The target is 1,4-alpha-D-glucan glucanohydrolase, a starch-degrading enzyme from Actinomycetes; the sequence used may be a single domain of it. The binding site spans helices, strands and loops, mixing hydrophobic and charged side chains.

Target sequence: MASVIANMVGFHNSVGGTSVTDWWDNGNDAIAFGRGDKGYLILNDEGSALSGRSFHTSLPAGVYCDVFHGDYSPGGCTGPTYTVDSSGWFRADVAPQDGLALHAGAKVS

The binder is a 114-residue nanobody that starts as: QVQLQESGGGLVQAGGSLRLSCAASGSISSDDAFGWYRQAPGKQREFVAISFPKHRMLAGSVKGRFTISRDNAKNTVYLQMNSLEPEDTAVYYCNVFTDDEKYWGQGTQVTVSA

Predicted starting complex, target first:
Amino acid sequence: MASVIANMVGFHNSVGGTSVTDWWDNGNDAIAFGRGDKGYLILNDEGSALSGRSFHTSLPAGVYCDVFHGDYSPGGCTGPTYTVDSSGWFRADVAPQDGLALHAGAKVS
Amino acid sequence: QVQLQESGGGLVQAGGSLRLSCAASGSISSDDAFGWYRQAPGKQREFVAISFPKHRMLAGSVKGRFTISRDNAKNTVYLQMNSLEPEDTAVYYCNVFTDDEKYWGQGTQVTVSA
């Protein structure tokens, strides 16, 4: 049985009509990608978690609210936060059938 | 700016079906991701489904029962909800992730009676 994500070239091209950057996938049902310095999205459609995985982004260094699970307001996040380092990396756990989203408008520092 | 308008909620018996609609207007792109979230009384808002041009993901609790689809000509995303259970009772919110912000609709109530 072929996974929908096994056709990652087609998926990448359809998403990449504009600024798709920092693509990652596990060759199966987990993907992640950014829109330059504007955002980064992770989707895990696997039956097991992505645990302690590092993701490269083009986001400026700082602390971001996870807007997949929470909201941003000036001075705080209602959900988890993630720190993007000076080289654009952050580390995260992503539960099965779940996601994670960071974007420039939800940076707390 | 983006405006989102949900519709299609209501009261339904367990085992029944509903189709929710979310019409979007304003500065949106066919590449933007649309999602559905829900919030039951006394609980945190939870992920239900997300759709972007050629990929979709459903939360584990609704996978196999719910389907997300979109009509780019109408800038509308749908949530087809089958085999509804009382635990699906919640306010359902549509959202969109653009380059800069996440936008929400006002929500539509879905109530599933035993």

Residues are numbered sequentially along each chain, not by an antibody scheme. Every binding verdict here rests on a predicted structure, so both are computed rather than measured. Each round mutates the parent sequence, meaning the best binder so far.

## Round 1: E101L

Binder E101, in CDR3, only grazes target H103. After E101L, does the binder bind more or less avidly?

Result: Less avidly, the prediction suggests, and the mutation is dropped. The variant cannot be placed reliably on the target, which the glutamate's slight contact does not explain.

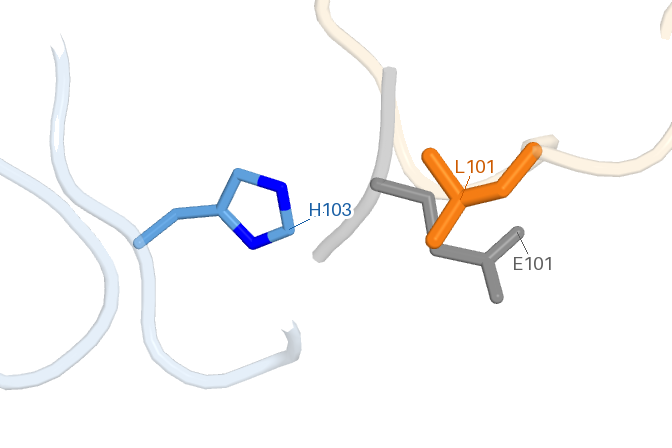
E101L overlaid on the parent's pose near target H103, with the old side chain gray, the new one orange and target residues blue. These views use one predicted model apiece and draw its polar contacts as dashes; a bond that most other predictions lack is treated as absent in the text.

## Round 2: D100N and K102Q

In CDR3, D100 makes a backbone hydrogen bond to target H103. K102 rests against target V67, hydrogen-bonds to the V67 and G70 backbone, and forms a salt bridge with D71. What is the net effect of D100N with K102Q?

Result: Essentially no predicted effect, so the parent sequence stays. N100 only brushes target H103 and G105, Q102 keeps just the V67 contacts, and binder F52 leaves target V15. The lysine's salt bridge appears dispensable.

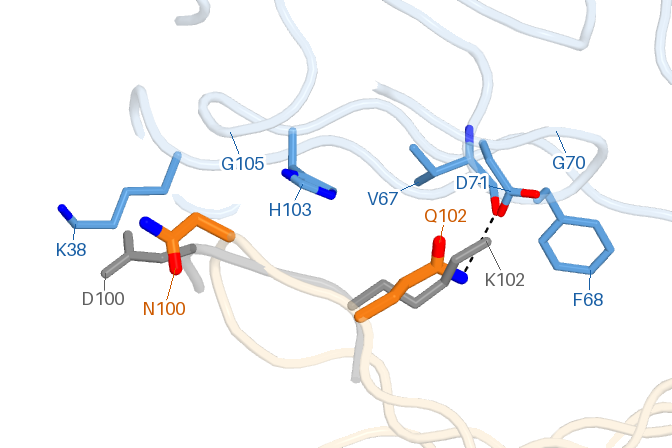
D100N and K102Q with target V67, G70, D71, H103 and G105.

## Round 3: I50S and D100A

I50, in CDR2, lightly touches target L43 and F68, while D100 has its backbone bond to target H103. Is the variant with I50S and D100A better, worse or the same for binding?

Result: Far worse in the prediction, with no dependable pose, and it is discarded. Serine may remove useful hydrophobic bulk, but neither mutation is tested alone.

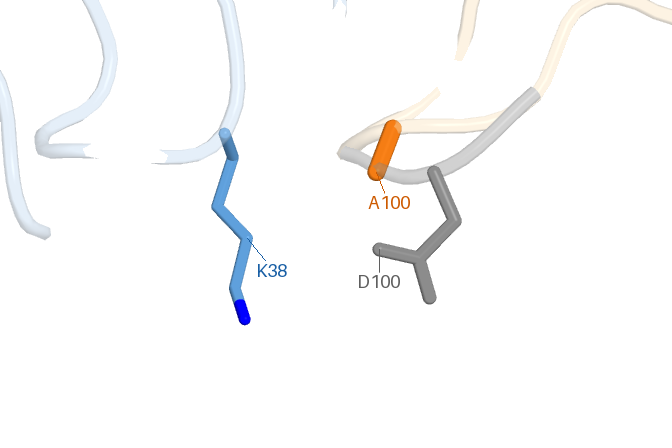
D100A with target K38.

## Round 4: D100E

D100E lengthens the acidic CDR3 residue whose backbone bonds to target H103. What would you expect of it?

Result: Expect roughly unchanged binding; the parent sequence stays. E100 trades the backbone bond for a salt bridge with target K38, perhaps an even exchange.

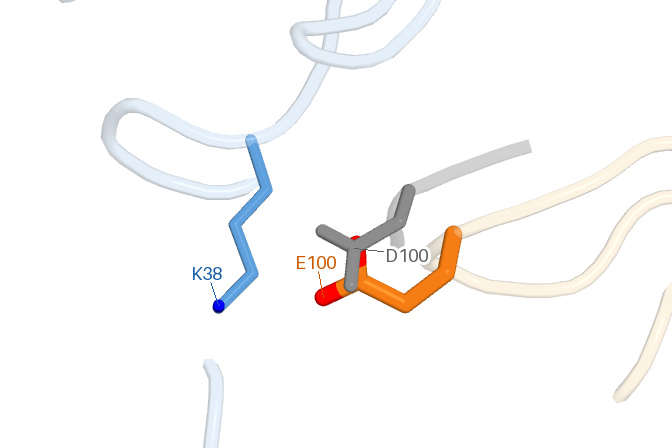
D100E with target K38.

## Round 5: M57Y

M57, in CDR2, nestles among target L43, D45, Q97 and D98. After M57Y, is binding more or less avid?

Result: Far less avid, by prediction, and methionine stays. No reliable pose emerges. A rigid, bulky ring may not fit a space that flexible methionine can follow.

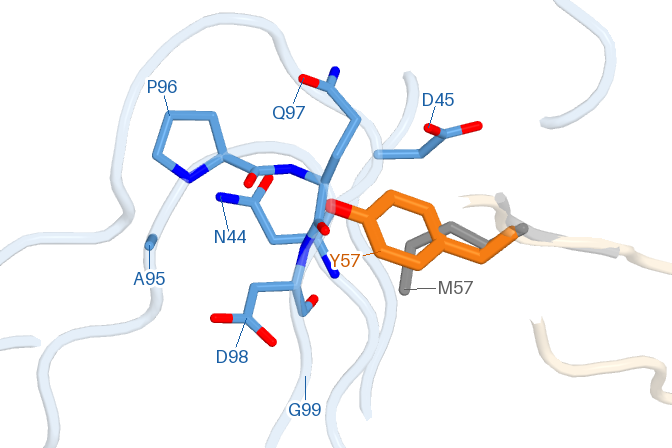
M57Y overlaid on the parent's pose, with target N44, D45, Q97 and D98.

## Round 6: H55G and R56Q

In CDR2, H55 leans on target F11, and R56 has no consistent partner. What is the net effect of H55G with R56Q?

Result: Little net change in predicted binding, so neither is kept. G55 skims target V4 and M8, and Q56 meets V4. Binder F52 swaps target F11 and V15 for M8, while binder K54 leaves target S14. The new contacts may offset the lost ones.

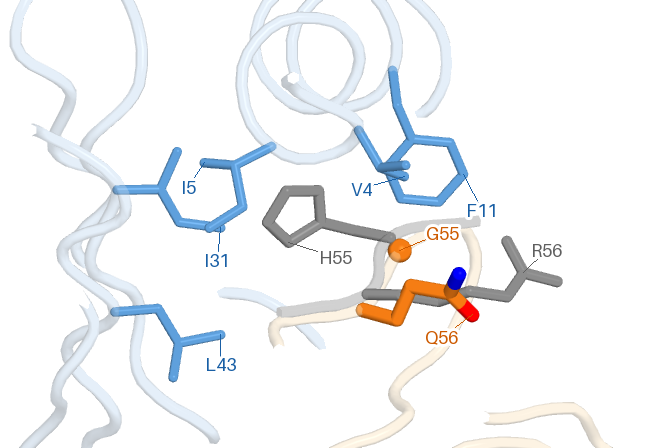
H55G and R56Q with target V4, I5, F11, I31 and L43.

## Round 7: F97M

F97, in CDR3, sits against target V67. Is the F97M variant better, worse or the same as the parent sequence?

Result: About the same, as modelled, and it is not adopted. M97 contacts target A101 instead, and binder F52 loses target V15. A hydrophobic side chain without a ring seems adequate here.

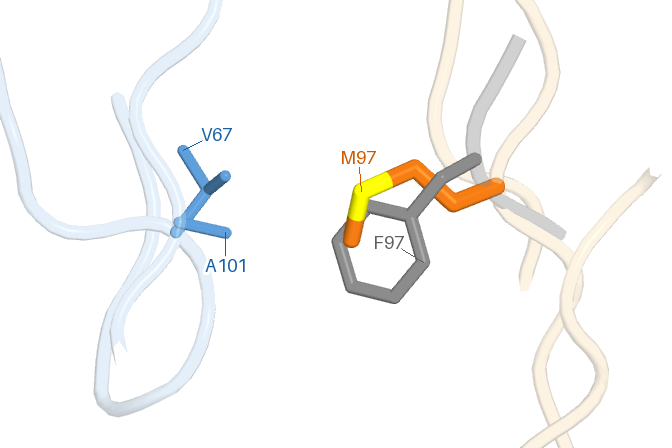
F97M with target V67 and A101.

## Round 8: F97W

F97W puts a larger aromatic group at the same CDR3 contact with target V67. What would you expect?

Result: Expect binding to stay about level; phenylalanine remains. W97 reaches target V67, F68 and A101, but the pose shifts and binder K102 stops packing against V67. Making room for tryptophan may cancel the benefit of its wider reach.

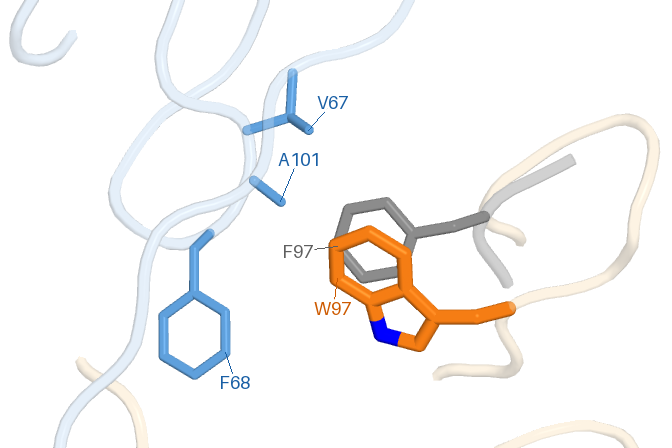
F97W with target V67, F68 and A101.

## Round 9: K102T

Binder K102 links CDR3 to target V67, G70 and D71. After K102T, does the binder hold on more or less avidly?

Result: Apparently neither; predicted binding is much the same, and lysine stays. T102 hydrogen-bonds to target H103 instead, while binder F52 and K54 lose target V15 and S14, respectively. A small polar residue can seemingly compensate by finding another partner.

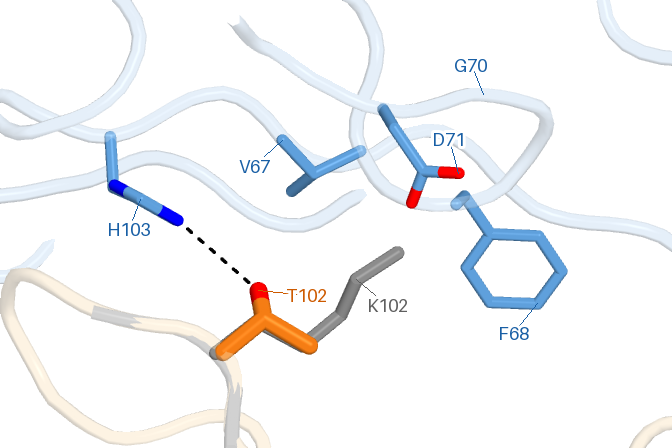
K102T with target V67, G70, D71 and H103.

## Round 10: D31E

D31, in CDR1, makes a backbone hydrogen bond to target R35. What is the net effect of D31E?

Result: No real effect is predicted, so the parent sequence stands. E31 keeps the same bond, which probably depends little on the acidic side chain's length.

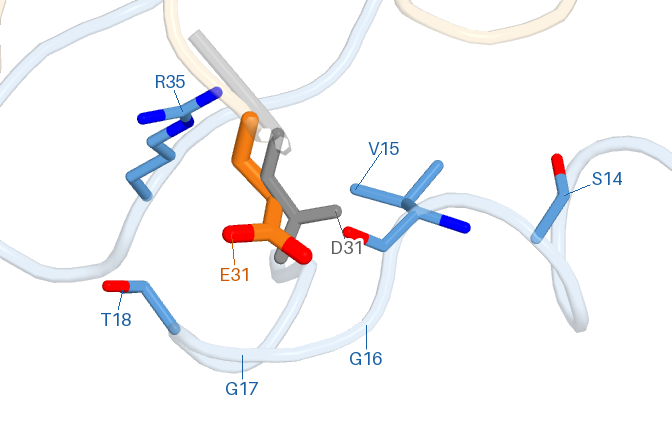
D31E with target S14, V15, T18 and R35.

## Round 11: F97K

F97K replaces the CDR3 ring beside target V67 with a positively charged chain. Is this variant better, worse or the same?

Result: Far worse, by computation, and it is set aside without a trustworthy pose. Since methionine and tryptophan are tolerated, the likely problem is placing a charge against a hydrophobic patch.

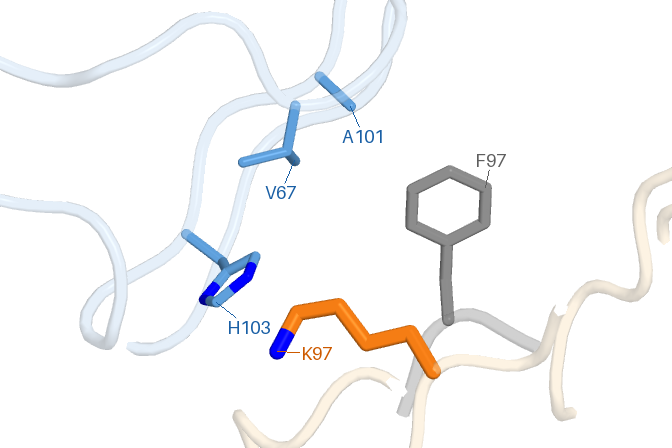
F97K overlaid on the parent's pose, with target V67, A101 and H103.

## Round 12: M57N and D99Y

Binder M57 contacts target L43, D45, Q97 and D98, and D99 in CDR3 forms a salt bridge with target R35. What would you expect from M57N with D99Y?

Result: Expect much weaker binding; both are dropped. The variant has no convincing placement. Lost methionine packing, the lost charge pair or both could be responsible.

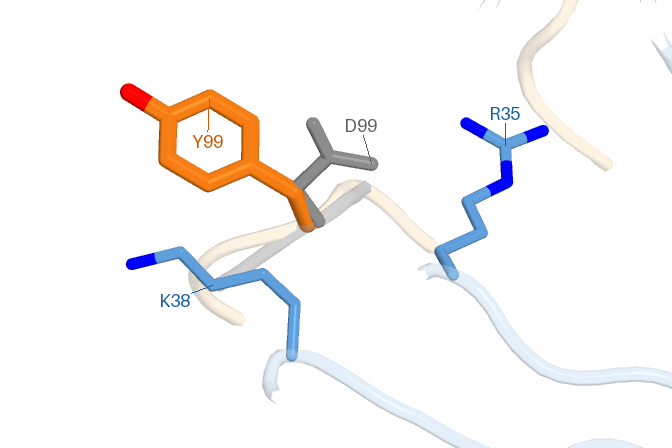
D99Y overlaid on the parent's pose, with target R35 and K38.

## Round 13: P53L

P53, in CDR2, makes only glancing contact with target S14. After P53L, does the binder bind more or less avidly?

Result: More avidly, the prediction suggests, and P53L enters the parent sequence. L53 lies against target F11, while binder F52 loses F11 and V15, and binder K54 loses S14. Farther away, binder D31 gains a salt bridge with target R35, and binder F97 adds target F68 and A101. Leucine plausibly suits the aromatic surface, and removing proline may let the loop settle differently.

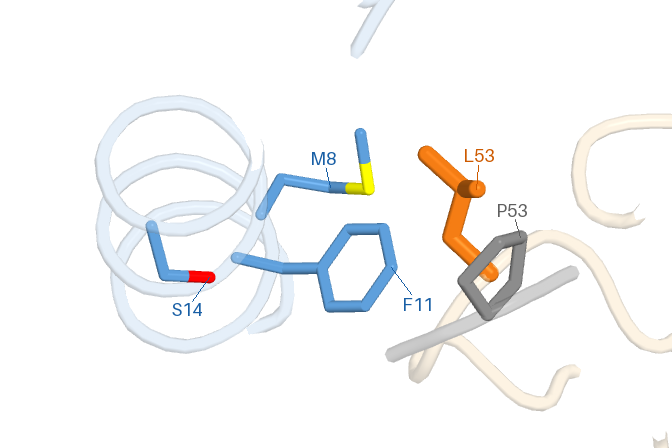
P53L with target M8, F11 and S14.

## Round 14: K54T

With L53 in place, the neighbouring CDR2 residue K54 has no lasting target contact. What is the net effect of K54T?

Result: A net gain in predicted binding, so K54T is carried forward with P53L. T54 has no steady partner either, and binder W104 loses a hydrogen bond to target D71. The contacts do not explain the gain.

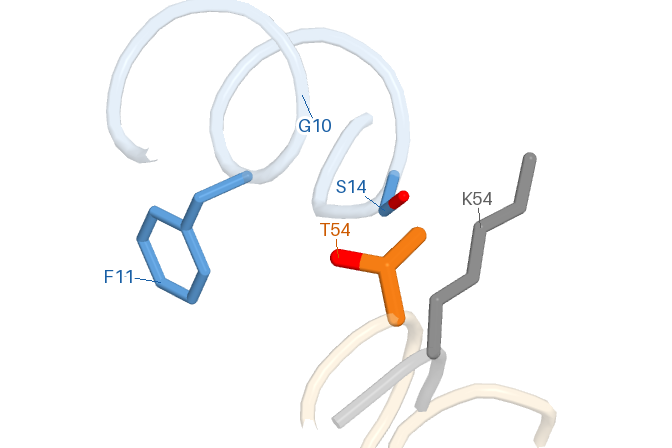
K54T with target G10, F11 and S14.

## Round 15: T54K and F97G

Binder T54 makes no regular contact, while F97 now covers target V67, F68 and A101. Is the variant with T54K and F97G better, worse or the same?

Result: Far worse, as predicted, with no reliable pose, so the parent sequence stays. T54K alone would restore the round 13 design, which still has a defined interface. That points to the missing phenylalanine, and presumably the hydrophobic patch it leaves bare, as the larger problem.

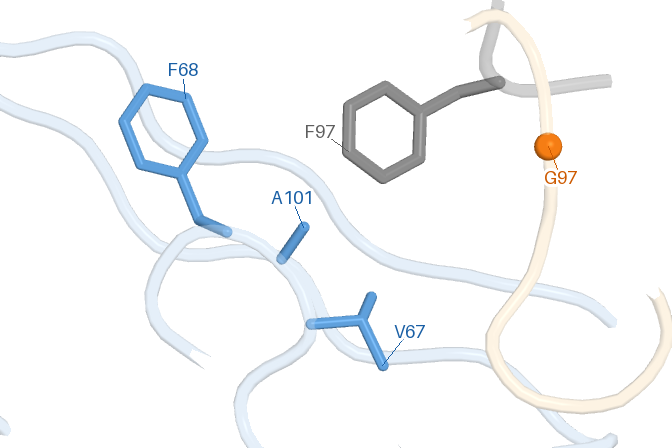
F97G overlaid on the parent's pose, with target V67, F68 and A101.

## Round 16: I50E and L53I

In CDR2, I50 now presses on target L43, and L53 on target F11. What would you expect from I50E with L53I?

Result: Expect far weaker binding; neither is kept. No credible pose is found. A charge beside target L43 could be costly, and isoleucine's branching could fit F11 poorly, but the two effects cannot be separated.

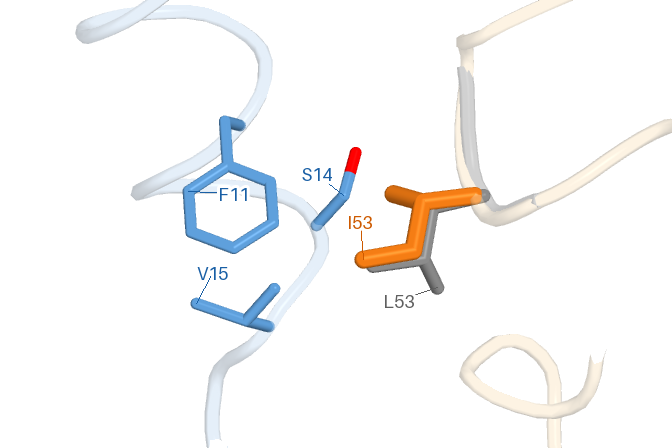
L53I overlaid on the parent's pose, with target F11, S14 and V15.

## Round 17: D31I

Binder D31 now touches target T18 and holds target R35 through both a backbone hydrogen bond and a salt bridge. After D31I, is binding more or less avid?

Result: Less avid, as modelled, and the mutation is rejected. The isoleucine finds no steady contact. In CDR2, H55 loses target I31 and L43, and M57 loses L43, although F52 gains it. A hydrophobic side chain probably suits the polar surroundings of target R35 poorly.

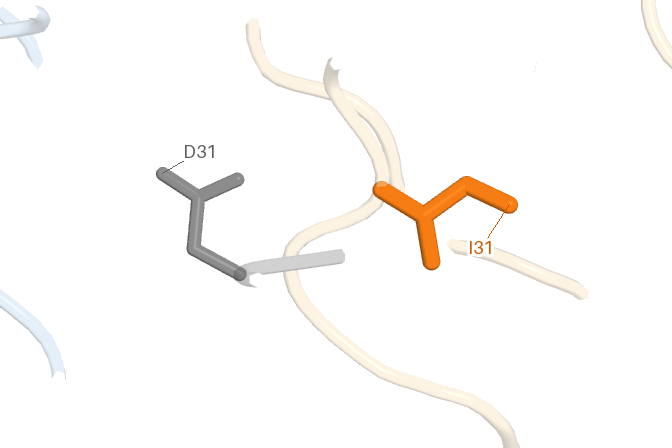
D31I with the parent binder overlaid on the variant's pose and no target residue near enough to draw.

## Round 18: K102Y

Binder K102 still contacts target V67, bonds to the V67 and G70 backbone, and pairs with D71. What is the net effect of K102Y?

Result: A net loss in predicted binding, so lysine stays. Y102 lies against target V67, A101 and H103 without lysine's polar bonds. Binder Y37 loses its hydrogen bond to target F68, and binder H55 leaves target I31 and L43. New contacts from binder Q44, R45 and F52 to target T78, G70 and I31, respectively, do not make up the difference. Since glutamine and threonine are tolerated in the earlier parent, the ring's bulk is a likelier cause than the lost charge.

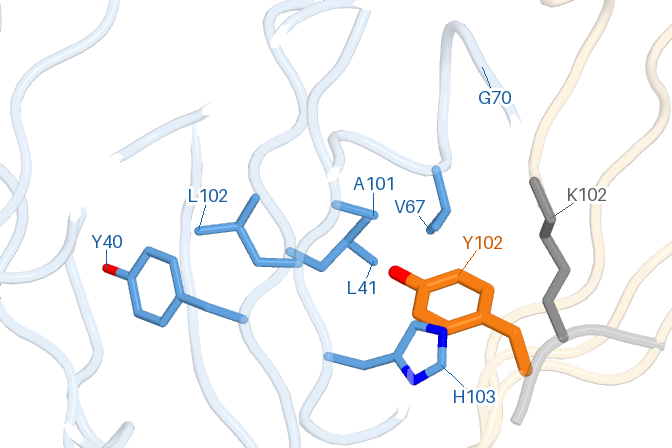
K102Y with target V67, G70, A101 and H103.

## Round 19: D31N and E101G

D31 in CDR1 engages target T18 and R35, while E101 in CDR3 just reaches target H103. Is the variant with D31N and E101G better, worse or the same?

Result: Far better in the prediction, and both mutations are kept. N31 retains the backbone bond to target R35 but gives up the salt bridge and the T18 contact. G101 makes a backbone hydrogen bond to target H103, and binder D99 gains contact with target K38. Glycine's flexibility may help CDR3 fit against the target, but neither mutation is tested alone, so neither can take the credit.

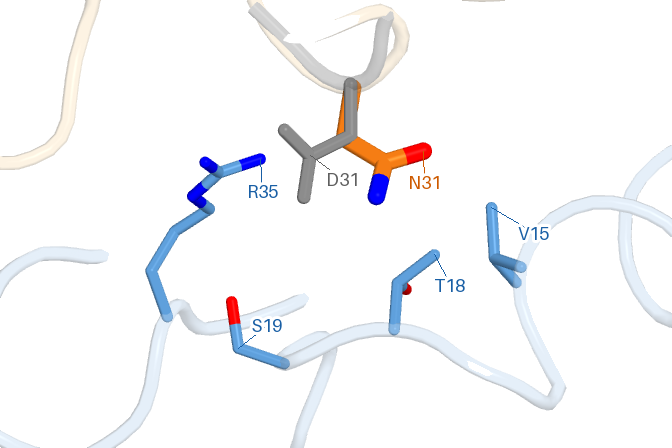
D31N with target V15, T18, S19 and R35.

## What the target wants

The best design overall carries D31N, P53L, K54T and E101G. It is predicted to bind far better than the start, with a confidently modelled interface.

Final sequence: QVQLQESGGGLVQAGGSLRLSCAASGSISSNDAFGWYRQAPGKQREFVAISFLTHRMLAGSVKGRFTISRDNAKNTVYLQMNSLEPEDTAVYYCNVFTDDGKYWGQGTQVTVSA

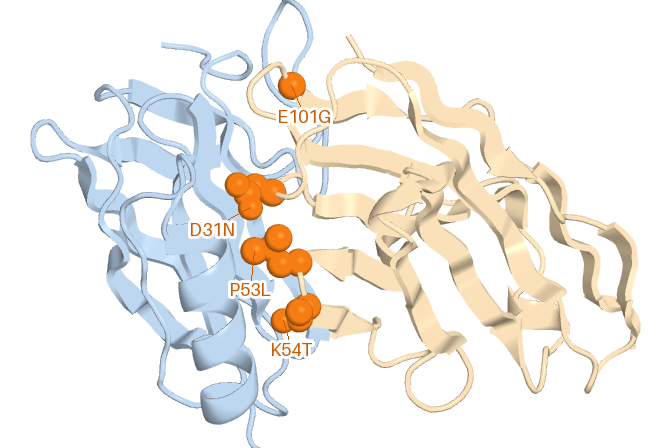
The whole final complex, with the target pale blue, the binder pale orange and side chains that differ from the start as orange spheres.

The predictions favor hydrophobic cover for target V67, F68 and A101. Binder F97 supplies it, helped at F68 by framework Y37 and F47. Methionine and tryptophan also serve at position 97, whereas variants with lysine or glycine fare badly.

In CDR2, they favor L53 and F52 against target F11, with I50, H55 and flexible M57 around target L43. Tyrosine at 57 is strongly disfavored, and polar replacements at 50 and 57 look risky, though these are tested only in pairs. Threonine is preferred to lysine at 54 for no visible reason.

Among the polar contacts, the favored design holds target R35 with binder D32, D99 and the backbone of N31. Position 31 seems to need polarity more than charge, so isoleucine is best avoided. Binder D99 and G101 make backbone bonds to target H103, and framework K63 pairs with target D45. Glycine at 101 is favored together with N31, while leucine there is disfavored. Position 102 accepts lysine or a smaller polar residue more readily than tyrosine.